# Substitutions at the interface of a minibinder with a YdhG-like protein

## The starting design and its footprint

The starting design was a 73-residue helical minibinder, modelled against a surface of strands and loops on a bacterial YdhG-like domain-containing protein.

Starting design: SPFDDLTPEEKELERQAERIIDKLIAKGPITNQMELMWLVEDKPSEEDVTKELKALGLTDEEVKIVIKFLKMQ

Target: MAAGANGDTESVANKTQPTGADVEEFLGTLTDDVTRADCGHLIDLMRAATGEPAAMWGPSIIGFGNRTYRYASGHHGNTALIGFAPRSTALVLYLSLDLDDHRDALQRLGKHRTGKGCLYIKRLADVDESELRALIESSVRAARALSADS

Backbone model:
């Protein structure tokens, strides 16, 4: 089994499984109280949108839910439906959305930057919570649509 | 907020890496940046990360850019 993963007993392609036990430990490594609180709030939002508990996906990504995909090698893997990580420059939200299709919502959101499939926010206090929740919910719906036809 | 503003160099690195990641997403099977980040963060060495990125079709220069971006995060 891959390091940190015990759980690829059901999937042929899955080498690493997330663990829920590591999220509390990871949050404890965050030295800034505001960052830790923002992470807690993102956990609440994403747990509500997915109905799934938070789990560590690697050393720094907090992810929610599970869907399968195929690696370039031909093996199947698993990924979260949605997730985020506190990085050195921002909170990075990993969304399954083409954010160019959500320009109106982004204009209403508040301070942010975008990349392909991700949203960079320095502080949750900088953004409108209801707009953020709607983007998160849209992302979960899009990610589930990728899984539903398989 | 403990997060620093990006320098011009860091902004350019981010732009370069995100263009490369967008090409990967367009080709499949990677569907978003989280999947890529998770795939490579789980590797024990830069050599193993390099092997994974080349297997996804990146050139040597693209690998260097992506690895540098990941280390900046």

All structures were predicted, and all changes in binding were computed from them rather than measured.

Binder helix 2 occupied the middle of the site. Its M34 rested against target I61, A80, I82 and Y94, while E35, M37 and L39 met target Y69, Y94 and Y71, respectively. Binder W38 lay against target T16 and W57, and binder E41 touched target P59, hydrogen-bonded to S60 and formed a salt bridge with R87. From helix 1, E14 paired with target R113 and E18 hydrogen-bonded to target Y120. Each round applied substitutions to the best design so far, termed the parent sequence.

## Helix 2 and the amino-terminal region

In round 1, S1D+E35V lowered predicted affinity. Binder S1 had no stable partner, whereas E35 had rested on target Y69. The variant could not be placed reliably on the target, leaving no new contacts to explain the loss.

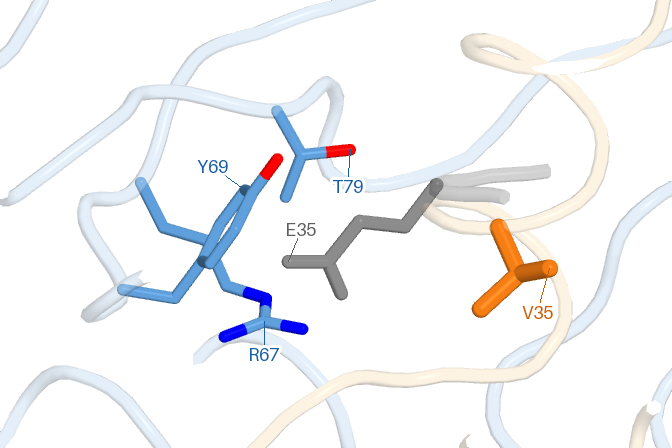
E35V, with the variant laid onto the parent's pose, showing the old side chain in gray, the new one in orange and target R67, Y69 and T79 in blue. Here and below, any dashes link polar atoms that lie close in one sampled model; the text follows the consensus of the predictions, so the two can differ.

Round 2 tested E35F alone, which was expected to reduce affinity. Phenylalanine can stack with tyrosine, but no dependable pose emerged to show this happening at target Y69. A bulky ring may have fitted poorly near the start of helix 2.

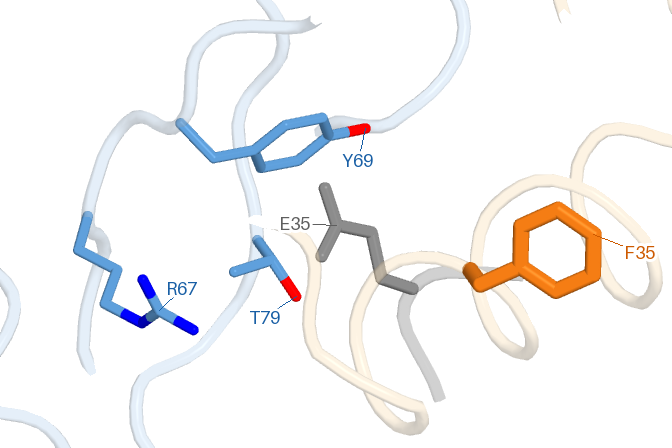
E35F beside target R67, Y69 and T79.

In round 3, P2Y+E14F left predicted affinity about the same. Unlike the proline, binder Y2 reached target A90, R113 and Y120. Binder F14 leaned on Y120 in place of the salt bridge to R113, which binder E18 took over, and binder F3 lost target K122. These gains and losses plausibly cancelled.

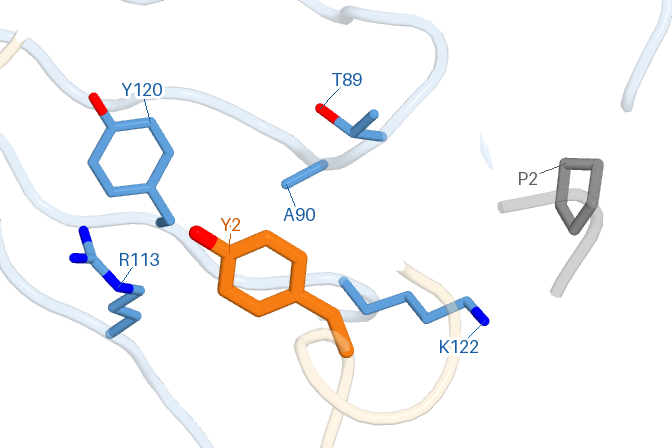
P2Y near target A90, R113 and Y120, with the parent laid onto the new pose.

Round 4 isolated S1D, and predicted affinity was essentially unchanged. The terminal aspartate only grazed target R113, too lightly to make much use of their opposite charges. This pointed to E35V as the likelier cause of the loss in round 1.

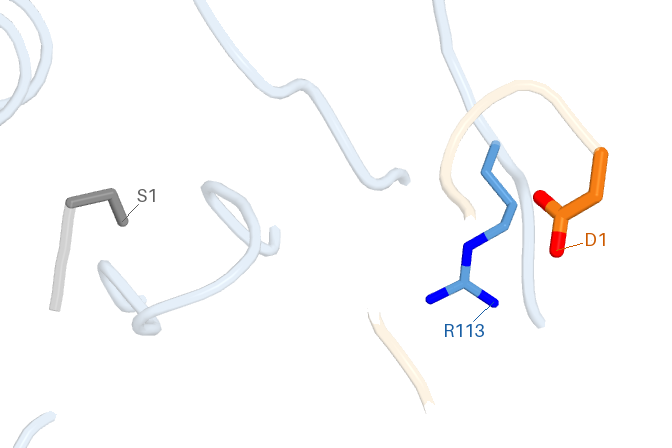
S1D near target R113, with the parent laid onto the new pose.

## The central patch and flanking loops

M37R, in round 5, made no appreciable difference to predicted affinity. Where methionine had lain against target Y94, arginine hydrogen-bonded to it and contacted target I61 and R87. Repulsion from the positively charged R87 may have offset the new bond.

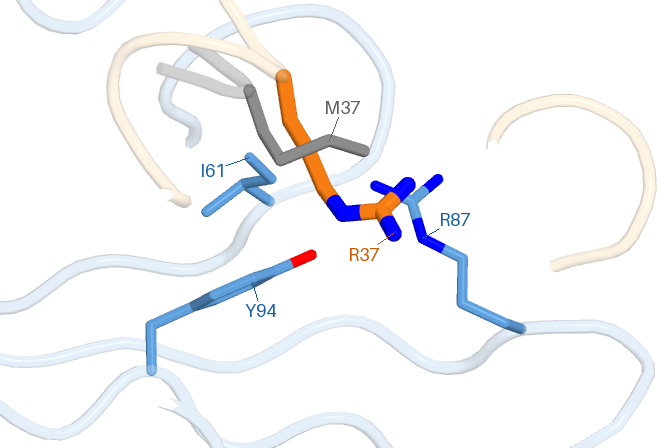
M37R among target I61, R87 and Y94.

Round 6 introduced Q73M, with predicted affinity again similar to that of the parent sequence. The binder's terminal residue exchanged its contact with target R87 for V92 and Y120, suitable partners for a nonpolar side chain, in an apparently even trade.

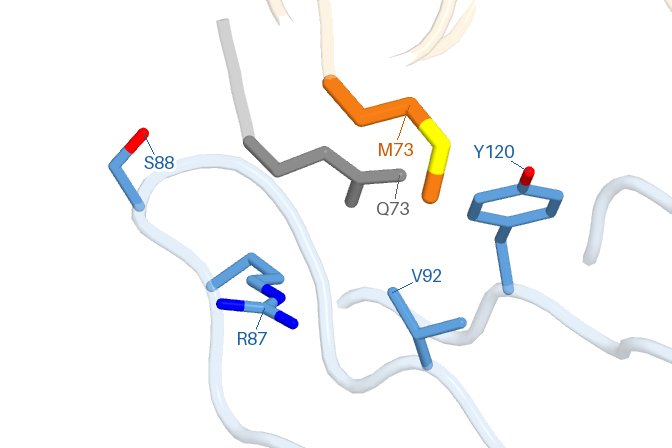
Q73M with target R87, S88, V92 and Y120.

The round 7 pair, E35F+E41D, was expected to reduce affinity. No reliable pose was obtained. The shorter aspartate might struggle to reach target S60 and R87 as E41 had, but E35F was already unfavorable alone, so the cost of E41D remained unknown.

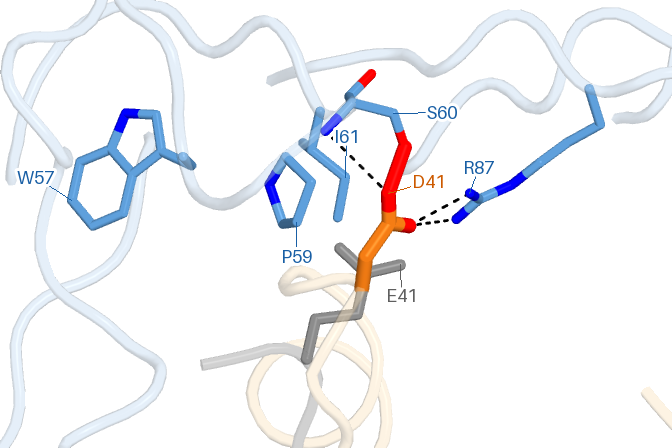
E41D near target P59, S60 and R87.

With P2R+L39I in round 8, predicted affinity held steady. Binder R2 added a contact with target K122, while I39 only brushed target Y69 and Y71, loosening the leucine's contact with Y71. Either both changes mattered little or they balanced.

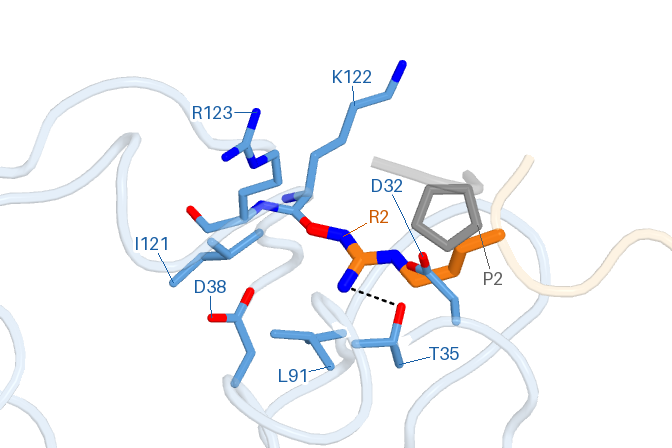
P2R with target residues including I121, K122 and R123.

Round 9 combined M34K+E41S, and predicted affinity was lower. Lysine brought a charge to a binder position facing largely nonpolar target residues, and serine could not reproduce the salt bridge to target R87. Either could have been responsible, and the pose was too uncertain to distinguish them.

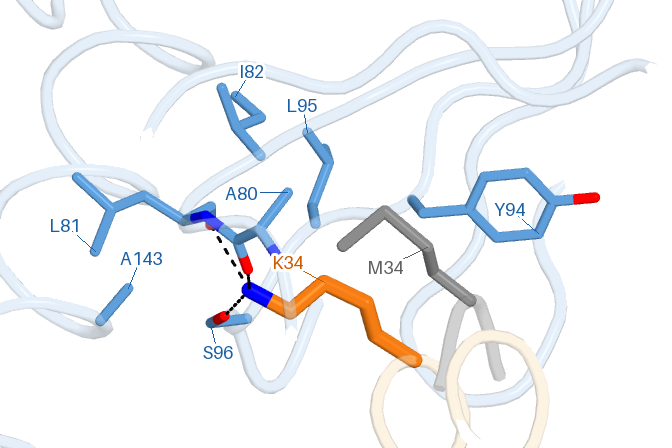
M34K with target residues including A80, I82 and Y94.

In round 10, L6S+Q73T reduced predicted affinity. Binder L6 had met target T89 and R113, and binder Q73 had met target R87. Shorter polar side chains may have weakened these peripheral supports, although no trustworthy pose was available to confirm it.

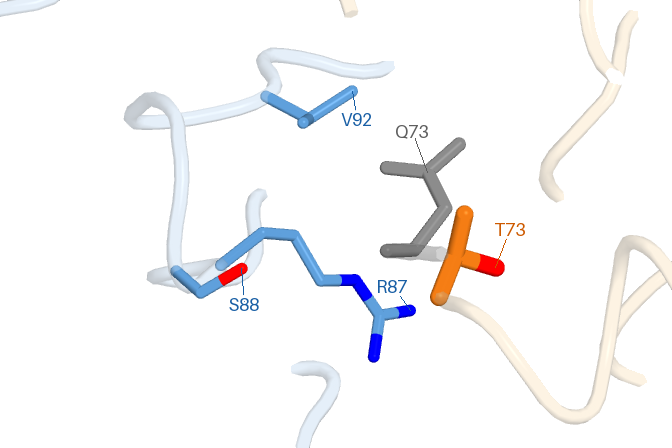
Q73T near target R87, S88 and V92.

M34D+E35Q, tested in round 11, gave lower predicted affinity and no well-defined pose. As in round 9, a charged residue replaced the methionine beside target I61, A80 and Y94. Both results were consistent with a penalty for burying charge, though neither isolated binder position 34.

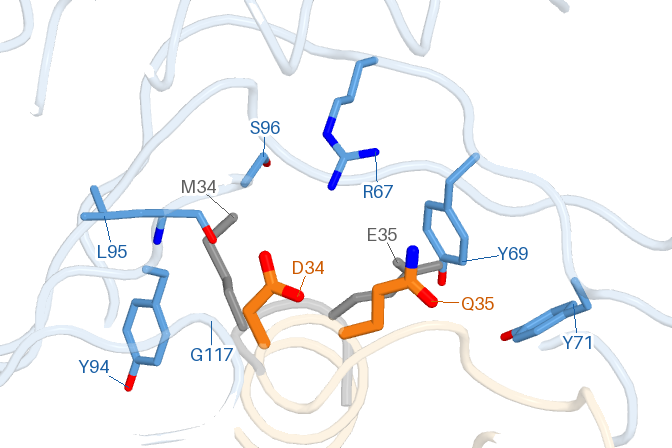
M34D+E35Q with target residues including Y69, Y71, Y94 and S96.

In round 12, P29Y+M37L had little effect on predicted affinity. Binder P29 had skimmed target residues 69 to 72, and the tyrosine settled on A72. Binder position 37 switched from target Y94 to I61, exchanging one hydrophobic contact for another. The starting design remained the parent sequence.

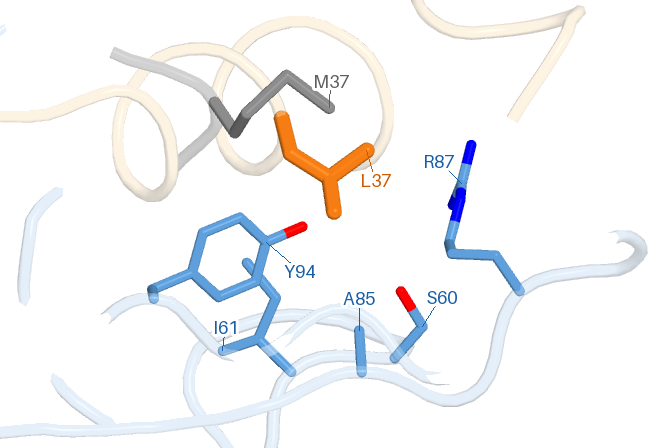
M37L with target residues including I61, R87 and Y94.

## Helix 1 and its adjoining loops

Round 13 introduced E18N+D22G, which was expected to enhance affinity. Binder N18 kept the hydrogen bond to target Y120, added another to the backbone of K116 and fitted against G115. Binder G22 largely gave up the aspartate's contact with K116, while binder Q33 gained a hydrogen bond to that residue's backbone. Smaller, neutral side chains may have let this target loop sit more snugly, but the two effects were not separated. Both substitutions were carried forward.

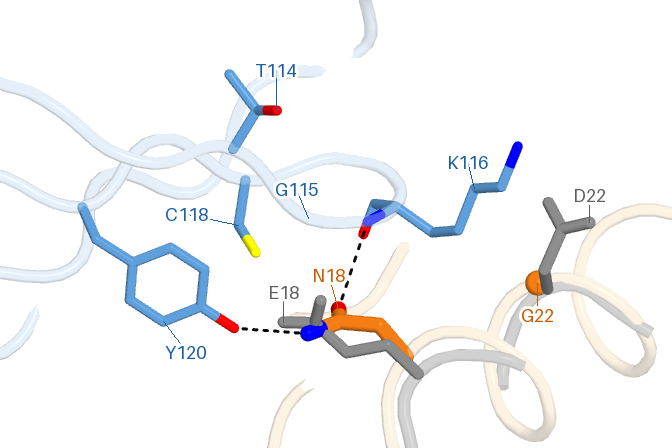
E18N+D22G with target residues including G115, K116 and Y120.

For L6T+G28V in round 14, predicted affinity was lower than for the new parent sequence. Neither new residue held a lasting contact, whereas L6 had engaged the target and G28 had grazed target Y71. The binder shifted, losing its M37 contact with target Y94 and its E41 salt bridge with target R87. These losses probably outweighed the contacts gained elsewhere.

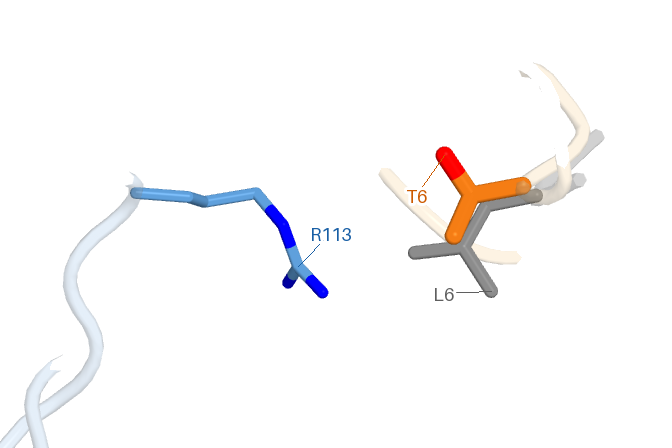
L6T near target R113, with the parent laid onto the new pose.

## Helix 2 and the surrounding scaffold

In round 15, E35P was expected to enhance affinity greatly. In the parent sequence, E35 had hydrogen-bonded to target Y69 and Y71, yet proline made only glancing contact with Y69 and T79, so local contacts did not explain the gain. Proline often suits the first turn of a helix, and here it may have stiffened the start of helix 2 in a way that valine and phenylalanine could not. The pose shifted, bringing binder F3, N18 and P29 against target H112, K116 and Y69, respectively, while binder D5 and L6 lost contacts. E35P joined the parent sequence.

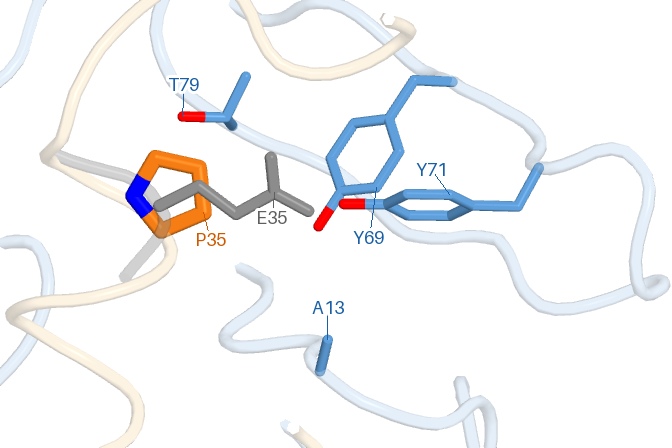
E35P with target A13, Y69, Y71 and T79.

Round 16 tested K43A+L70V, and predicted affinity was higher. Neither binder position, in the loop after helix 2 and in helix 4, had a stable target contact before or after. Any benefit was presumably indirect, as binder P35 settled more firmly on target Y69 and T79 and binder P2 reached target K111. Both substitutions were retained.

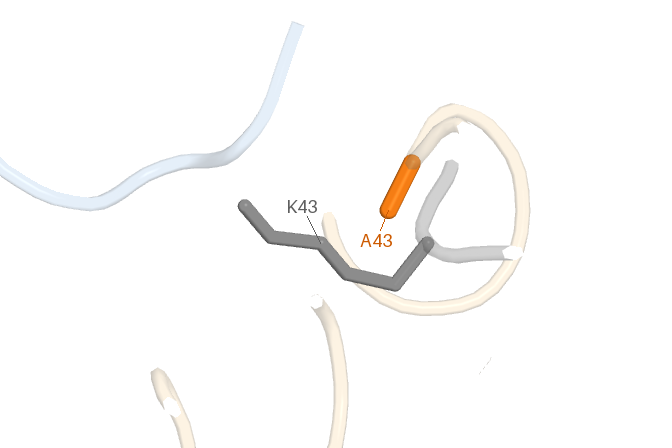
K43A, with no target residue close enough to be drawn.

## The aromatic strands and the loop before helix 2

With P29K+W38Q in round 17, predicted affinity was far lower. Binder P29 had lain along target Y69, R70 and Y71 and made a backbone hydrogen bond with R67, none of which lysine maintained. Binder Q38 hydrogen-bonded to target T79 and the backbone of N78 but surrendered the tryptophan's contacts with K15 and W57. The new polar bonds apparently could not make up for the loss of both rings, although each substitution's share was unresolved.

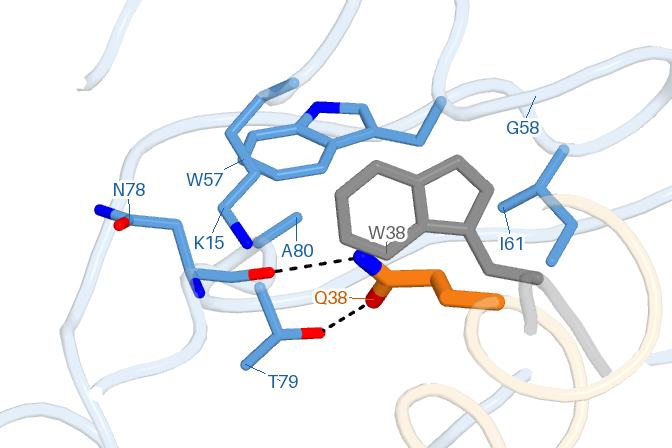
W38Q with target residues including K15, W57, N78 and T79.

In round 18, P29Y+T31L was expected to reduce affinity. Binder Y29 met only target A72 in place of the proline's broad contact. Binder L31 touched target A143 and L146 but lacked the hydroxyl of T31, which had hydrogen-bonded to target S96. P29Y had been tolerated alongside M37L in round 12, suggesting that either T31L was costly or the proline mattered more in the shifted pose. Neither substitution was kept.

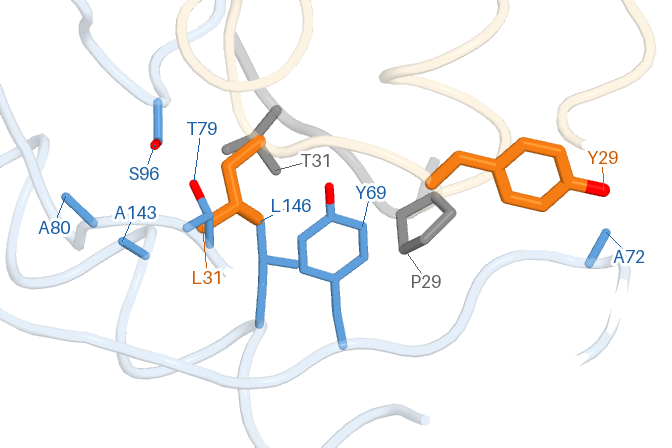
P29Y+T31L with target residues including Y69, A72, S96, A143 and L146.

## The interface as a whole

The best design was that of round 16, which carried E18N+D22G+E35P+K43A+L70V and had far higher predicted affinity than the starting design.

Final sequence: SPFDDLTPEEKELERQANRIIGKLIAKGPITNQMPLMWLVEDAPSEEDVTKELKALGLTDEEVKIVIKFVKMQ

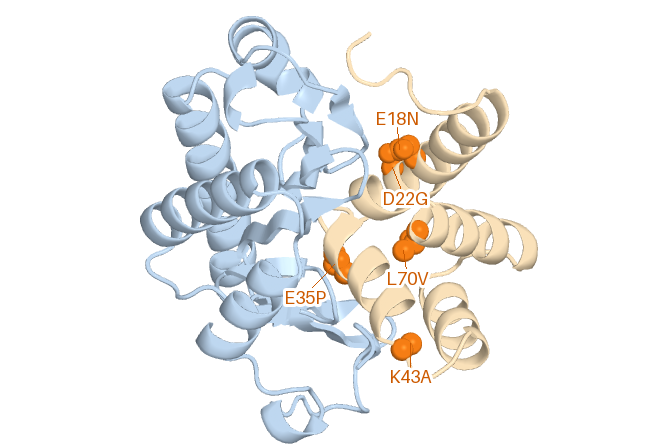
The final complex, with the target in pale blue, the binder in pale orange and the side chains that differ from the start as orange spheres.

The predictions favored a nonpolar center, with binder M34 against target W57, I61, A80 and Y94 and the large aromatic W38 against target K15 and W57. Around it, they favored well-placed polar groups: binder N18 and Q33 bonding to the backbone of target K116, binder T31 and N32 bonding to target S96, and the long acidic E41 reaching target S60 and R87. At the edge, binder F3 lay among target H112, Y120 and their neighbors, and binder E14 paired with target R113.

The clearest single preference was for proline at binder position 35, in a pose that also laid P29 along target Y69 to Y71. Smaller residues at binder positions 22, 43 and 70 were favored as members of pairs, while positions 1, 2, 14, 37 and 39 tolerated the substitutions tried in the starting design. The predictions argued against phenylalanine, and probably valine, at position 35. On the weaker evidence of paired substitutions, they also discouraged a charge at 34, shorter side chains at 6 or 41, valine at 28, lysine at 29, leucine at 31, threonine at 73 and loss of the aromatic ring at 38.